Biochemist: Let's open on the sequences. The target is a peroxiredoxin from Bacillaceae, possibly just one domain of it.
Target sequence: MGEHTFHFEGTWDGGYKGKGQITVGNLSTVISRAKSMDGLGEGTNPDEMLIGAAGSCFLMSLTYILDKGRIPVDRLTVSSTGTFYDDKDGVHFERLVHYPHIVLSKETSVNVDKVQKFIKLAEDRCMVSNAFHGNVDVVVKPIIEII
The starting binder is a minibinder of 74 residues.
Starting design: GNRNLKFDNIEEVEAFIEEVKDEVRGNDDAEDTYNAAVDIVAEYKEKEKEGLSDAETQDYIQLLEQFLEIALSL

Predicted complex (target, then binder):
Amino acid sequence: MGEHTFHFEGTWDGGYKGKGQITVGNLSTVISRAKSMDGLGEGTNPDEMLIGAAGSCFLMSLTYILDKGRIPVDRLTVSSTGTFYDDKDGVHFERLVHYPHIVLSKETSVNVDKVQKFIKLAEDRCMVSNAFHGNVDVVVKPIIEII
Amino acid sequence: GNRNLKFDNIEEVEAFIEEVKDEVRGNDDAEDTYNAAVDIVAEYKEKEKEGLSDAETQDYIQLLEQFLEIALSL
């Protein structure tokens, strides 16, 4: 059992409609509040970074599980949509939907139940989704194709 | 079924694999998933020759628990 530590640094210029520069590992970017939230709309923002962390985690978990499960994947993509709302108490992360698009090689019959069980397992093993447990409604809506 | 599998080591996994091999017989998807678990055991043993941390070993065991649960649920 090991401990792993990761580091964030950031600077900010201006007020609410200002912008900042951040570094976390090899990721370096501008941040500001989204235009839809009356911000500058430059670079990225915490909402997008939350979705990015969750989407990346799910994508990596799914590719690993399908590989271990010997599922003959020809192509795999994941898109994710996060829904946030704001009220008097702040901004709230309500729902996250993952849309994996799994293209299977023609050599095997598609068993939707089996693939769905592997997709569920991939979600369960994602540590970012586990951090959301009890707060964010995480849903997976796959599209499975055979070529 | 609802098995909630938990193993302490790879030897317990291997014993369980032998115990349940007839339960997956006749169901292609269950057999495929069972065989994937057998392949994961083989992979574990090959990597063990190069040295595995306790964390890596536990991850293999957890993955095997999860795959065997799926195989038996199909």
């Amino acid at each position: 059992m090991g401990e792993h530590t990761f580091h964030f640094e950031g600077t900010w210029d201006g007020g609410y409609k200002g912008k900042g520069q951040i570094t976390v590992g090899n990721l370096s970017t501008v941040i500001s509040r989204a235009k839809s939230m009356d911000g500058l709309g430059e670079g990225t923002n915490p909402d997008e970074m939350l979705i990015g962390a969750a989407g990346s985690c799910f994508l990596m978990s799914l590719t690993y599980i399908l590989d271990k499960g010997r599922i003959p994947v020809d192509r795999l993509t994941v898109s994710s949509t996060g829904t946030f709302y704001d009220d008097k108490d702040g901004v709230h992360f309500e729902r996250l939907v993952h849309y994996p698009h799994i293209v299977l090689s023609k050599e095997t019959s598609v068993n939707v139940d089996k693939v769905q069980k592997f997709i569920k397992l991939a979600e369960d093993r994602c540590m970012v989704s586990n951090a959301f447990h009890g707060n964010v409604d995480v849903v997976v809506k796959p599209i499975i194709e055979i070529i | 079924g609802n098995r909630n599998l938990k193993f302490d080591n790879i030897e317990e996994v291997e014993a369980f694999i032998e115990e349940v091999k007839d339960e997956v017989r006749g169901n292609d998807d269950a057999e495929d998933t069972y065989n994937a678990a057998v392949d994961i055991v083989a992979e574990y043993k090959e990597k063990e020759k190069e040295g595995l941390s306790d964390a890596e070993t536990q991850d293999y065991i957890q993955l095997l628990e999860q795959f065997l649960e799926i195989a038996l649920s199909l």
Where does it sit?

Structural biologist: On two target helices and the loops beside them. The target offers a greasy patch, with Tyr64, Phe118 and Leu121, ringed by basic residues: Lys68, Arg70, Lys114, Lys117 and Arg125. The binder answers with helices 2 and 3. Helix 2 supplies acids, and helix 3 supplies mostly greasy side chains plus Asp59 and Gln66. Helix 1 makes no steady contact with the target. Every structure and every outcome we discuss is computed; none has been measured at the bench.

Biochemist: The first design combines D32W on helix 2, F67D on helix 3 and L74Y at the C-terminal end. What do the old residues do?

Structural biologist: Asp32 forms a salt bridge with the target's Lys114. Phe67 sits against target residues Lys68, Gly69, Phe118 and Leu121, and Leu74 rests on Lys114 and Lys117. The trio ranks far worse, so the starting design stays the best. The model can't place this variant reliably, so its new contacts are unknown. A likely reason is that F67D puts a charge where a large aromatic ring met greasy residues, though the other two replacements may share the blame.

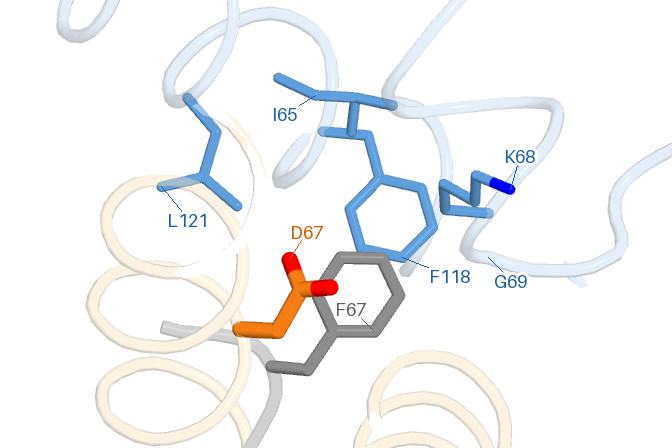
F67D in close-up, with the old side chain gray, the new one orange, and the target's Ile65, Lys68, Gly69, Phe118 and Leu121 blue. Only one of the repeated predictions is pictured each time, with dashes for its possible hydrogen bonds; only those that persist from model to model count as bonds in the text.

Biochemist: Next, also on the starting design: D59W, Q66E and F67V, all on helix 3.

Structural biologist: Asp59 pairs with the target's Arg125. Gln66 hydrogen-bonds to that same arginine and leans on Leu121, and Phe67 covers the greasy patch. Together the replacements are predicted to be very harmful, and the starting design is kept. Again there is no dependable placement to read. Valine is smaller than phenylalanine and has no ring, so lost coverage may be part of it. Q66E puts a negative charge near an arginine, which charge alone would not condemn.

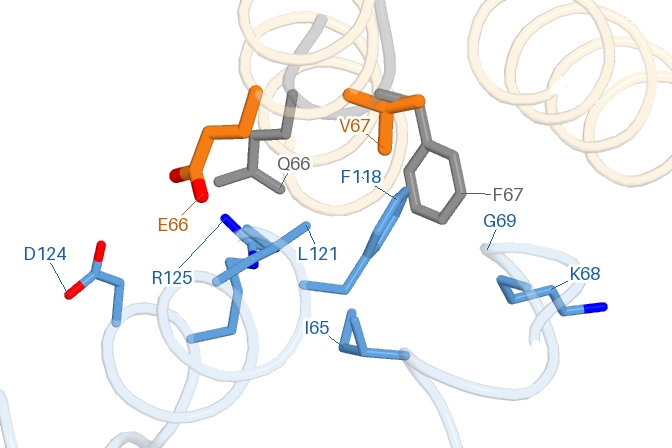
Q66E and F67V in close-up, with the target's Ile65, Lys68, Gly69, Phe118, Leu121, Asp124 and Arg125.

Biochemist: Then D29G on helix 2, with D59Q, L63Y and Q66R on helix 3.

Structural biologist: Asp29 hydrogen-bonds to the target's Asn111 and forms a salt bridge with Lys114. Asp59 and Gln66 both engage Arg125, while Leu63 lies against Tyr64 and Arg125. This design is strongly disfavored by the calculation, and the best design so far is unchanged. Its pose is too uncertain to show new contacts. The set removes two negative charges and adds a positive one beside a basic surface, which probably hurts, but the four can't be separated.

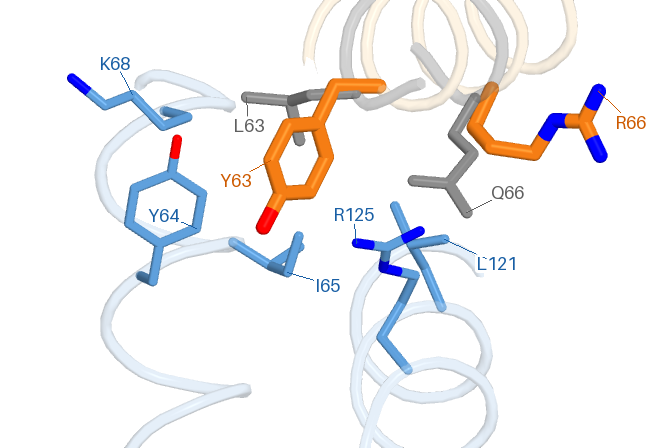
L63Y and Q66R in close-up, with the target's Tyr64, Ile65, Lys68, Leu121 and Arg125.

Biochemist: What about D32V, F67A and I70L?

Structural biologist: Asp32 and Phe67 we have met. Ile70, on helix 3, nestles against the target's Lys117, Phe118 and Leu121. The combination is predicted to weaken binding greatly, so nothing is carried forward. The model offers no firm pose here either. Alanine is far smaller than phenylalanine, so F67A plausibly leaves the patch uncovered. I70L is a mild swap whose own effect stays hidden.

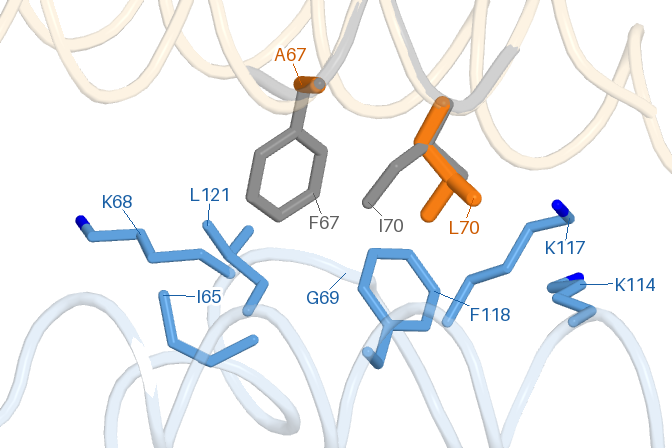
I70L and F67A laid onto the earlier design's pose, with the target's Ile65, Lys68, Gly69, Lys114, Lys117, Phe118 and Leu121.

Biochemist: Now N4H in the N-terminal loop, with D32E and N35Y on helix 2.

Structural biologist: Asn4 has no steady contact with the target, Asp32 holds its salt bridge with Lys114, and Asn35 only grazes Arg70. This design ranks better, and all three replacements are carried forward. Glu32 keeps the salt bridge with the target's Lys114, as its unchanged charge would suggest. His4 and Tyr35 make no steady contact, so the interface doesn't explain the gain, and credit can't be divided.

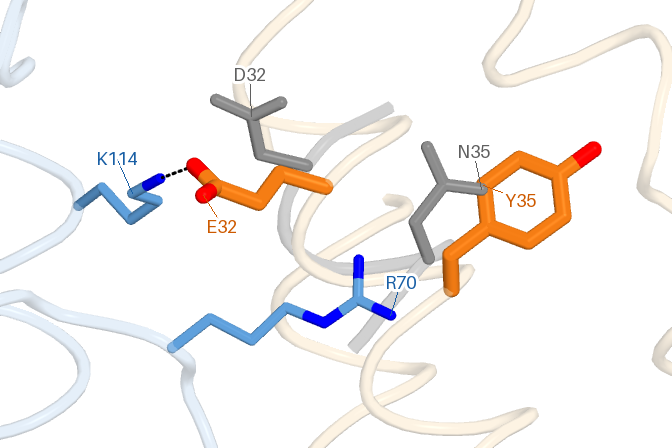
D32E and N35Y in close-up, with the target's Arg70 and Lys114.

Biochemist: On top of those come I10M on helix 1, Y34W on helix 2 and D54A on helix 3.

Structural biologist: Ile10 and Tyr34 don't steadily touch the target, and Asp54 makes only a slight contact with its Met1. As a set, these are predicted to be helpful, and they join the best design so far. None of the new side chains contacts the target steadily. Ser73, which is not edited, even loses its hydrogen bond to Lys117. The contacts therefore don't account for the improvement.

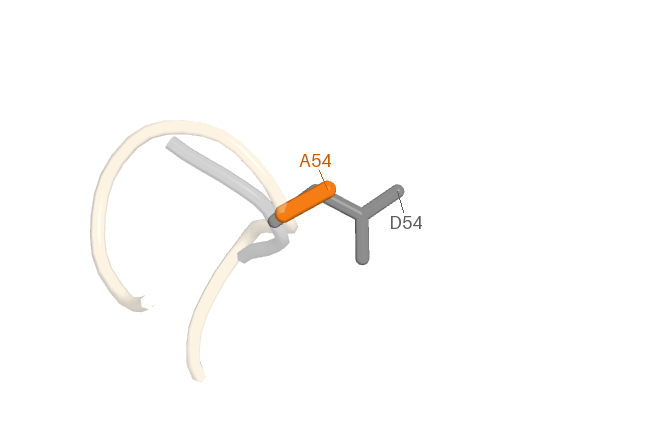
D54A in close-up, where no target residue is near enough to be drawn.

Biochemist: The following design has F16A and E19K on helix 1, plus Q58A on helix 3.

Structural biologist: All three old residues lack steady contact with the target. The set is predicted to be harmless, ranking about level with the best design so far, which is retained without them. The new residues don't reach the target either, which fits the flat result.

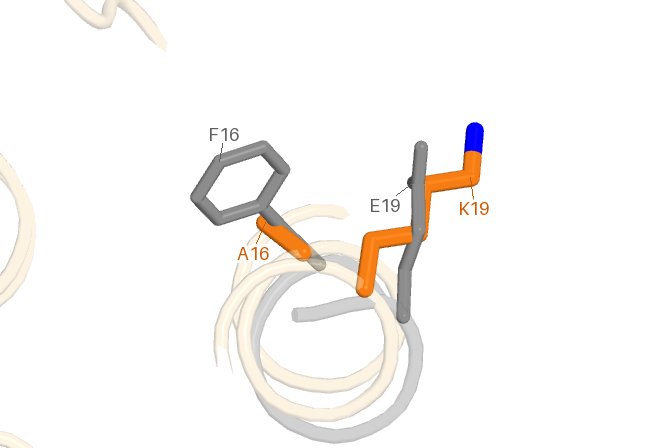
F16A and E19K in close-up, where no target residue is near enough to be drawn.

Biochemist: Back to the interface, with E32M, L63A and S73P.

Structural biologist: In the current best, Glu32 lies only lightly against the target's Arg70 and Lys114. Leu63 covers Tyr64 and Arg125, and Ser73, near the end of helix 3, brushes Lys117. These replacements are expected to hurt badly, and the best design so far stands. No reliable new contacts can be listed. L63A shrinks a greasy side chain facing the target's Tyr64, which may contribute, but the trio hides each effect.

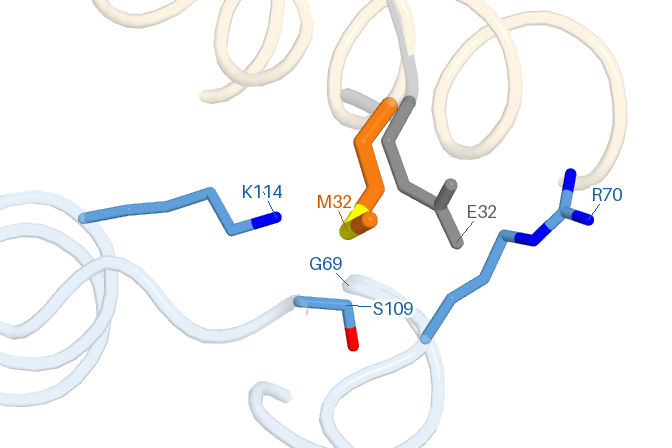
E32M laid onto the earlier design's pose, with the target's Gly69, Arg70, Ser109 and Lys114.

Biochemist: Then E32Q, Y35E and I40E on helix 2, together with F67D again.

Structural biologist: Glu32 and Tyr35 touch the target lightly, Tyr35 at Arg70. Ile40 packs against Lys68, and Phe67 still covers the greasy patch. The group ranks far worse and is dropped. The model does not settle on a pose. As before, a charged Asp67 is a poor match for the target's Phe118 and Leu121, so it is a reasonable suspect, though not an isolated one.

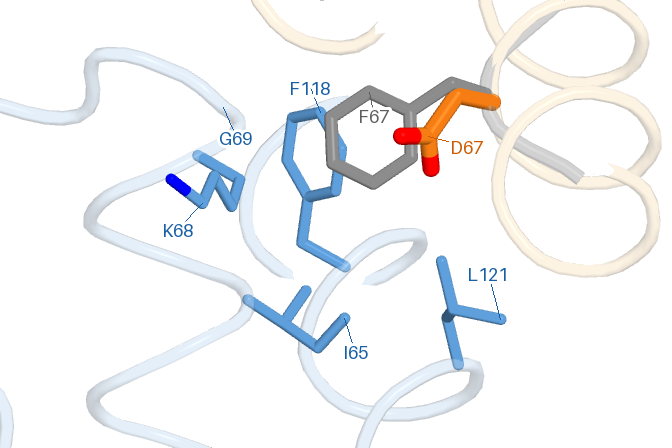
F67D laid onto the earlier design's pose, with the target's Ile65, Lys68, Gly69, Phe118 and Leu121.

Biochemist: How about E43S, L63N, S73L and L74I?

Structural biologist: Glu43, on helix 2, forms a salt bridge with the target's Lys68. Leu63 and Leu74 make greasy contacts, and Ser73 just reaches Lys117. The calculation strongly disfavors this design, leaving the best one as it was. New contacts can't be read with any confidence. E43S gives up the charge opposite Lys68, a likely cost, while L74I changes shape so little that its part is unclear.

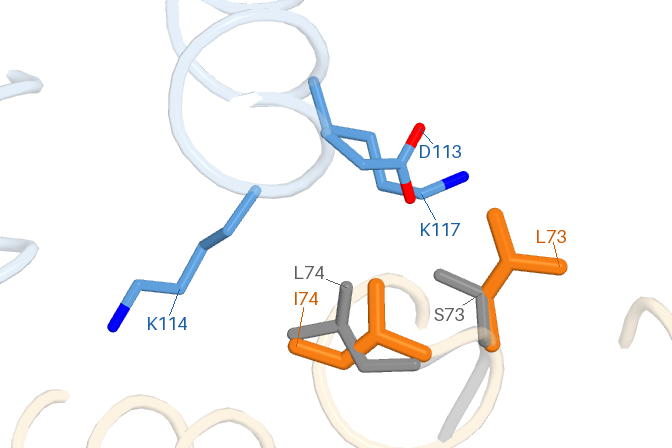
L74I and S73L laid onto the earlier design's pose, with the target's Asp113, Lys114 and Lys117.

Biochemist: Next, E43K, Q66L and L74F.

Structural biologist: Glu43 pairs with the target's Lys68, Gln66 hydrogen-bonds to Arg125, and Leu74 lies on Lys114 and Lys117. Binding is predicted to weaken greatly, and none of the three is kept. Once more the pose is unreliable. E43K would set a positive charge near a lysine, so repulsion is a plausible cause, with the other two untested on their own.

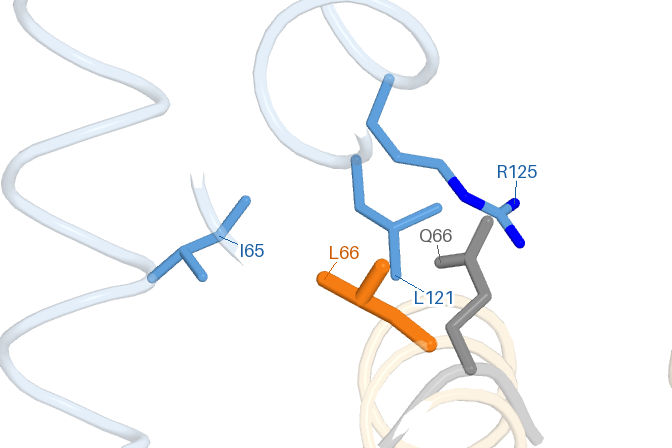
Q66L in close-up, with the target's Ile65, Leu121 and Arg125.

Biochemist: And E32Y, D39Q and D59H?

Structural biologist: Asp39, on helix 2, forms a salt bridge with the target's Arg70, as Asp59 does with Arg125. Glu32 stays close to Arg70 and Lys114. This set is predicted to be severely harmful, so the best design so far remains. The model gives no trustworthy new contacts. All three replacements remove an acid facing basic residues, which is the likeliest common thread.

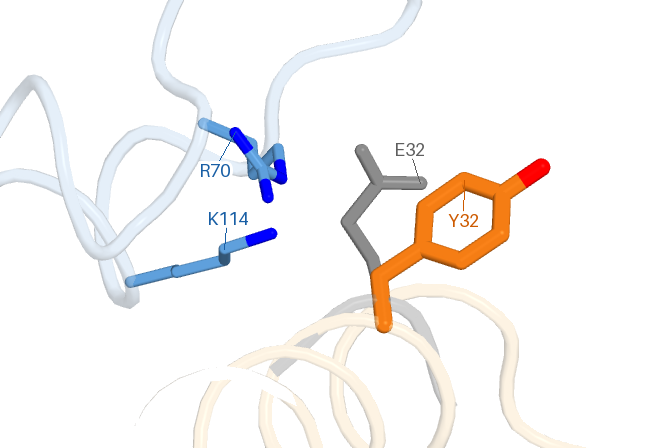
E32Y in close-up, with the target's Arg70 and Lys114.

Biochemist: Now E32R, T33D and E43D on helix 2, with L74Y.

Structural biologist: Thr33 only skims the target's Lys114 and Phe118; the other three we have covered. The design ranks far worse and is set aside. Its placement is again unclear. E32R brings a positive charge towards Arg70 and Lys114, which could repel. T33D and E43D both present an acid to a basic surface, so simple charge doesn't explain everything.

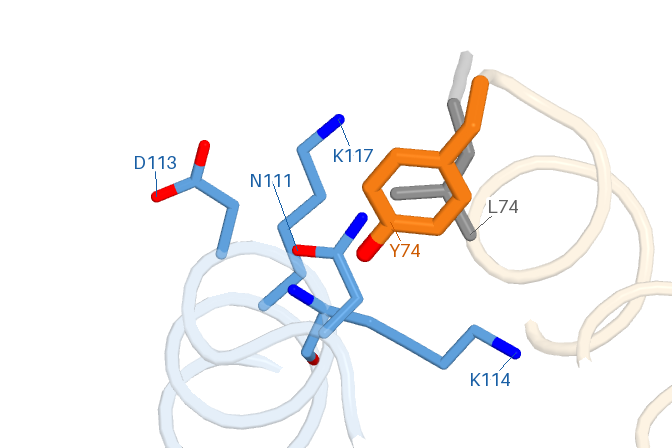
L74Y in close-up, with the target's Asn111, Asp113, Lys114 and Lys117.

Biochemist: Then G1N at the N-terminus, I17M and E18V on helix 1, and A42E on helix 2.

Structural biologist: None of the four old residues steadily touches the target. This design is favored by the calculation over the best so far, and all four replacements are carried forward. The new residues make no steady contact either. The gain must come from something the contacts don't show, and it belongs to the group.

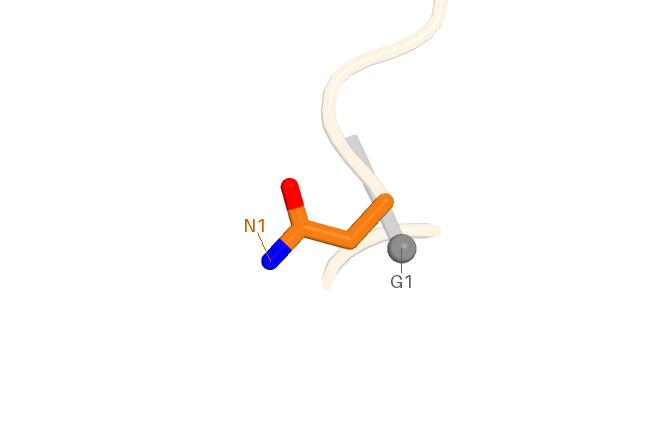
G1N in close-up, where no target residue is near enough to be drawn.

Biochemist: On that design, D39P, I40V, E43Q and F67L.

Structural biologist: Asp39 and Glu43 hold salt bridges with the target's Arg70 and Lys68, Ile40 also packs on Lys68, and Phe67 covers the patch. Together these are expected to hurt severely, and the best design so far is untouched. No pose is firm enough to describe. Proline fits poorly inside a helix, so D39P might disturb helix 2, which leaves the milder I40V and F67L unjudged.

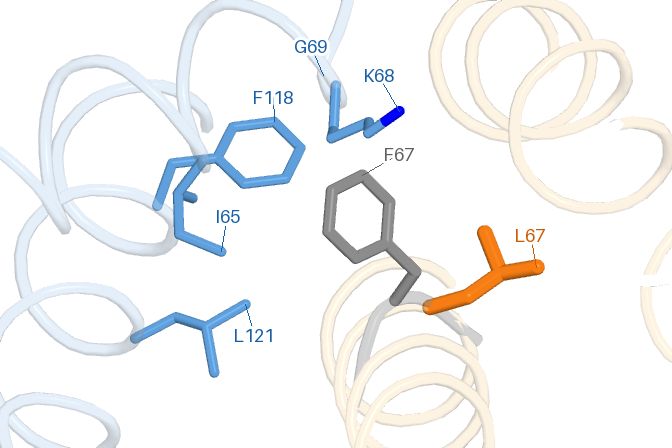
F67L laid onto the earlier design's pose, with the target's Ile65, Lys68, Gly69, Phe118 and Leu121.

Biochemist: Next, four on helix 3: A55V, L63H, Q66D and S73E.

Structural biologist: Ala55 packs on the target's Met1, Leu63 on Tyr64 and Arg125, and Gln66 on Leu121 and Arg125, while Ser73 barely reaches Lys117. The set ranks far worse and is not kept. This time the new contacts are visible. Val55 still meets Met1, His63 keeps Tyr64 but loses Arg125, Asp66 forms a salt bridge with Arg125, and Glu73 forms one with Lys117. Binder residue Gln62 also gains contact with Arg125. Against that, Asp59 loses its salt bridge with Arg125, and Ile40 lets go of Lys68. Perhaps Asp66 competes with Asp59 for the same arginine, but the contacts don't fully explain so large a drop.

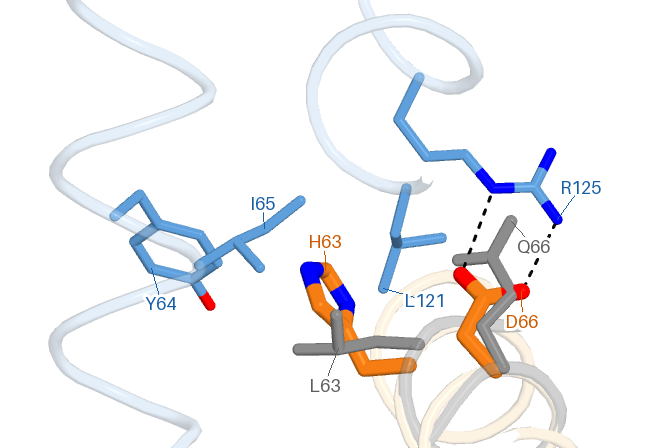
Q66D and L63H in close-up, with the target's Tyr64, Ile65, Leu121 and Arg125.

Biochemist: And D39Q, F67E and I70F?

Structural biologist: These residues hold the salt bridge with the target's Arg70 and much of the greasy contact around Phe118 and Leu121. The replacements are predicted to be strongly harmful, and the best design so far is retained. New contacts can't be assigned. F67E places a charge against a greasy patch, a probable problem, but I70F and D39Q can't be cleared or blamed.

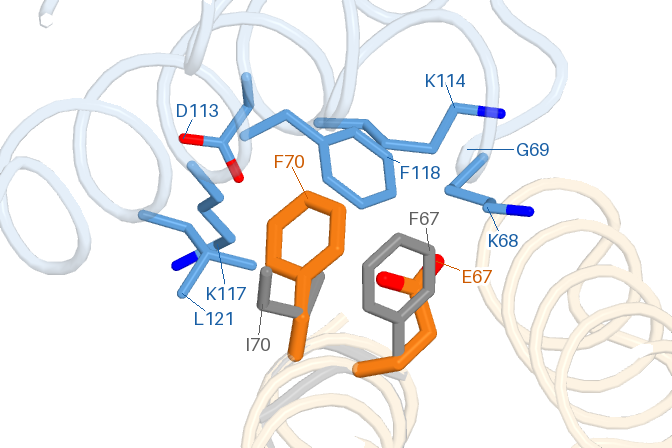
F67E and I70F laid onto the earlier design's pose, with the target's Lys68, Gly69, Asp113, Lys114, Lys117, Phe118 and Leu121.

Biochemist: So which design finishes as the overall best?

Structural biologist: The one that gained G1N, I17M, E18V and A42E, on top of N4H, D32E, N35Y, I10M, Y34W and D54A. It ranks far better than the starting design.
Final design: NNRHLKFDNMEEVEAFMVEVKDEVRGNDDAEETWYAAVDIVEEYKEKEKEGLSAAETQDYIQLLEQFLEIALSL

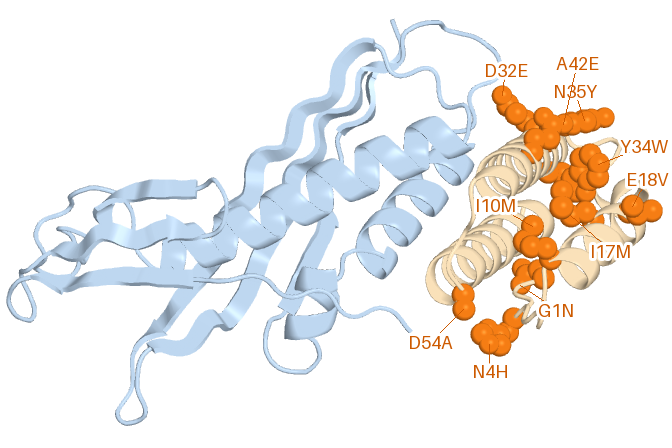
The whole final complex, with the target pale blue, the binder pale orange, and the side chains that differ from the start as orange spheres.

Biochemist: What does this target want from a binder?

Structural biologist: The predictions favor a greasy center with acids around it. At the center, Phe67 covers the target's Phe118 and Leu121, helped by Leu63, Ile70 and Leu74. Every design that replaces Phe67, whether with a smaller greasy residue or an acid, ranks far worse, though always with other edits alongside. Leu63, Ile70 and Leu74 show the same pattern and the same doubt, so keeping them is the cautious choice.

Around that center, the basic residues call for negative charge: Asp29 and Glu32 near Lys114, Asp39 near Arg70, Glu43 near Lys68, and Asp59 near Arg125. At position 32, glutamate serves in place of aspartate, while the uncharged and positive replacements all sit in designs that fare badly. Gln66 also seems worth keeping, since designs with an acid, an arginine or a leucine there all fall far behind.

What to avoid, then, is charge against the greasy patch, positive charge facing the target's lysines and arginines, and proline within the contacting helices. More acid is not automatically better, as the design with Q66D and S73E shows. The predicted gains came from sets of replacements mostly away from steady contact, so the favored route is to leave the interface largely alone and vary the residues outside it.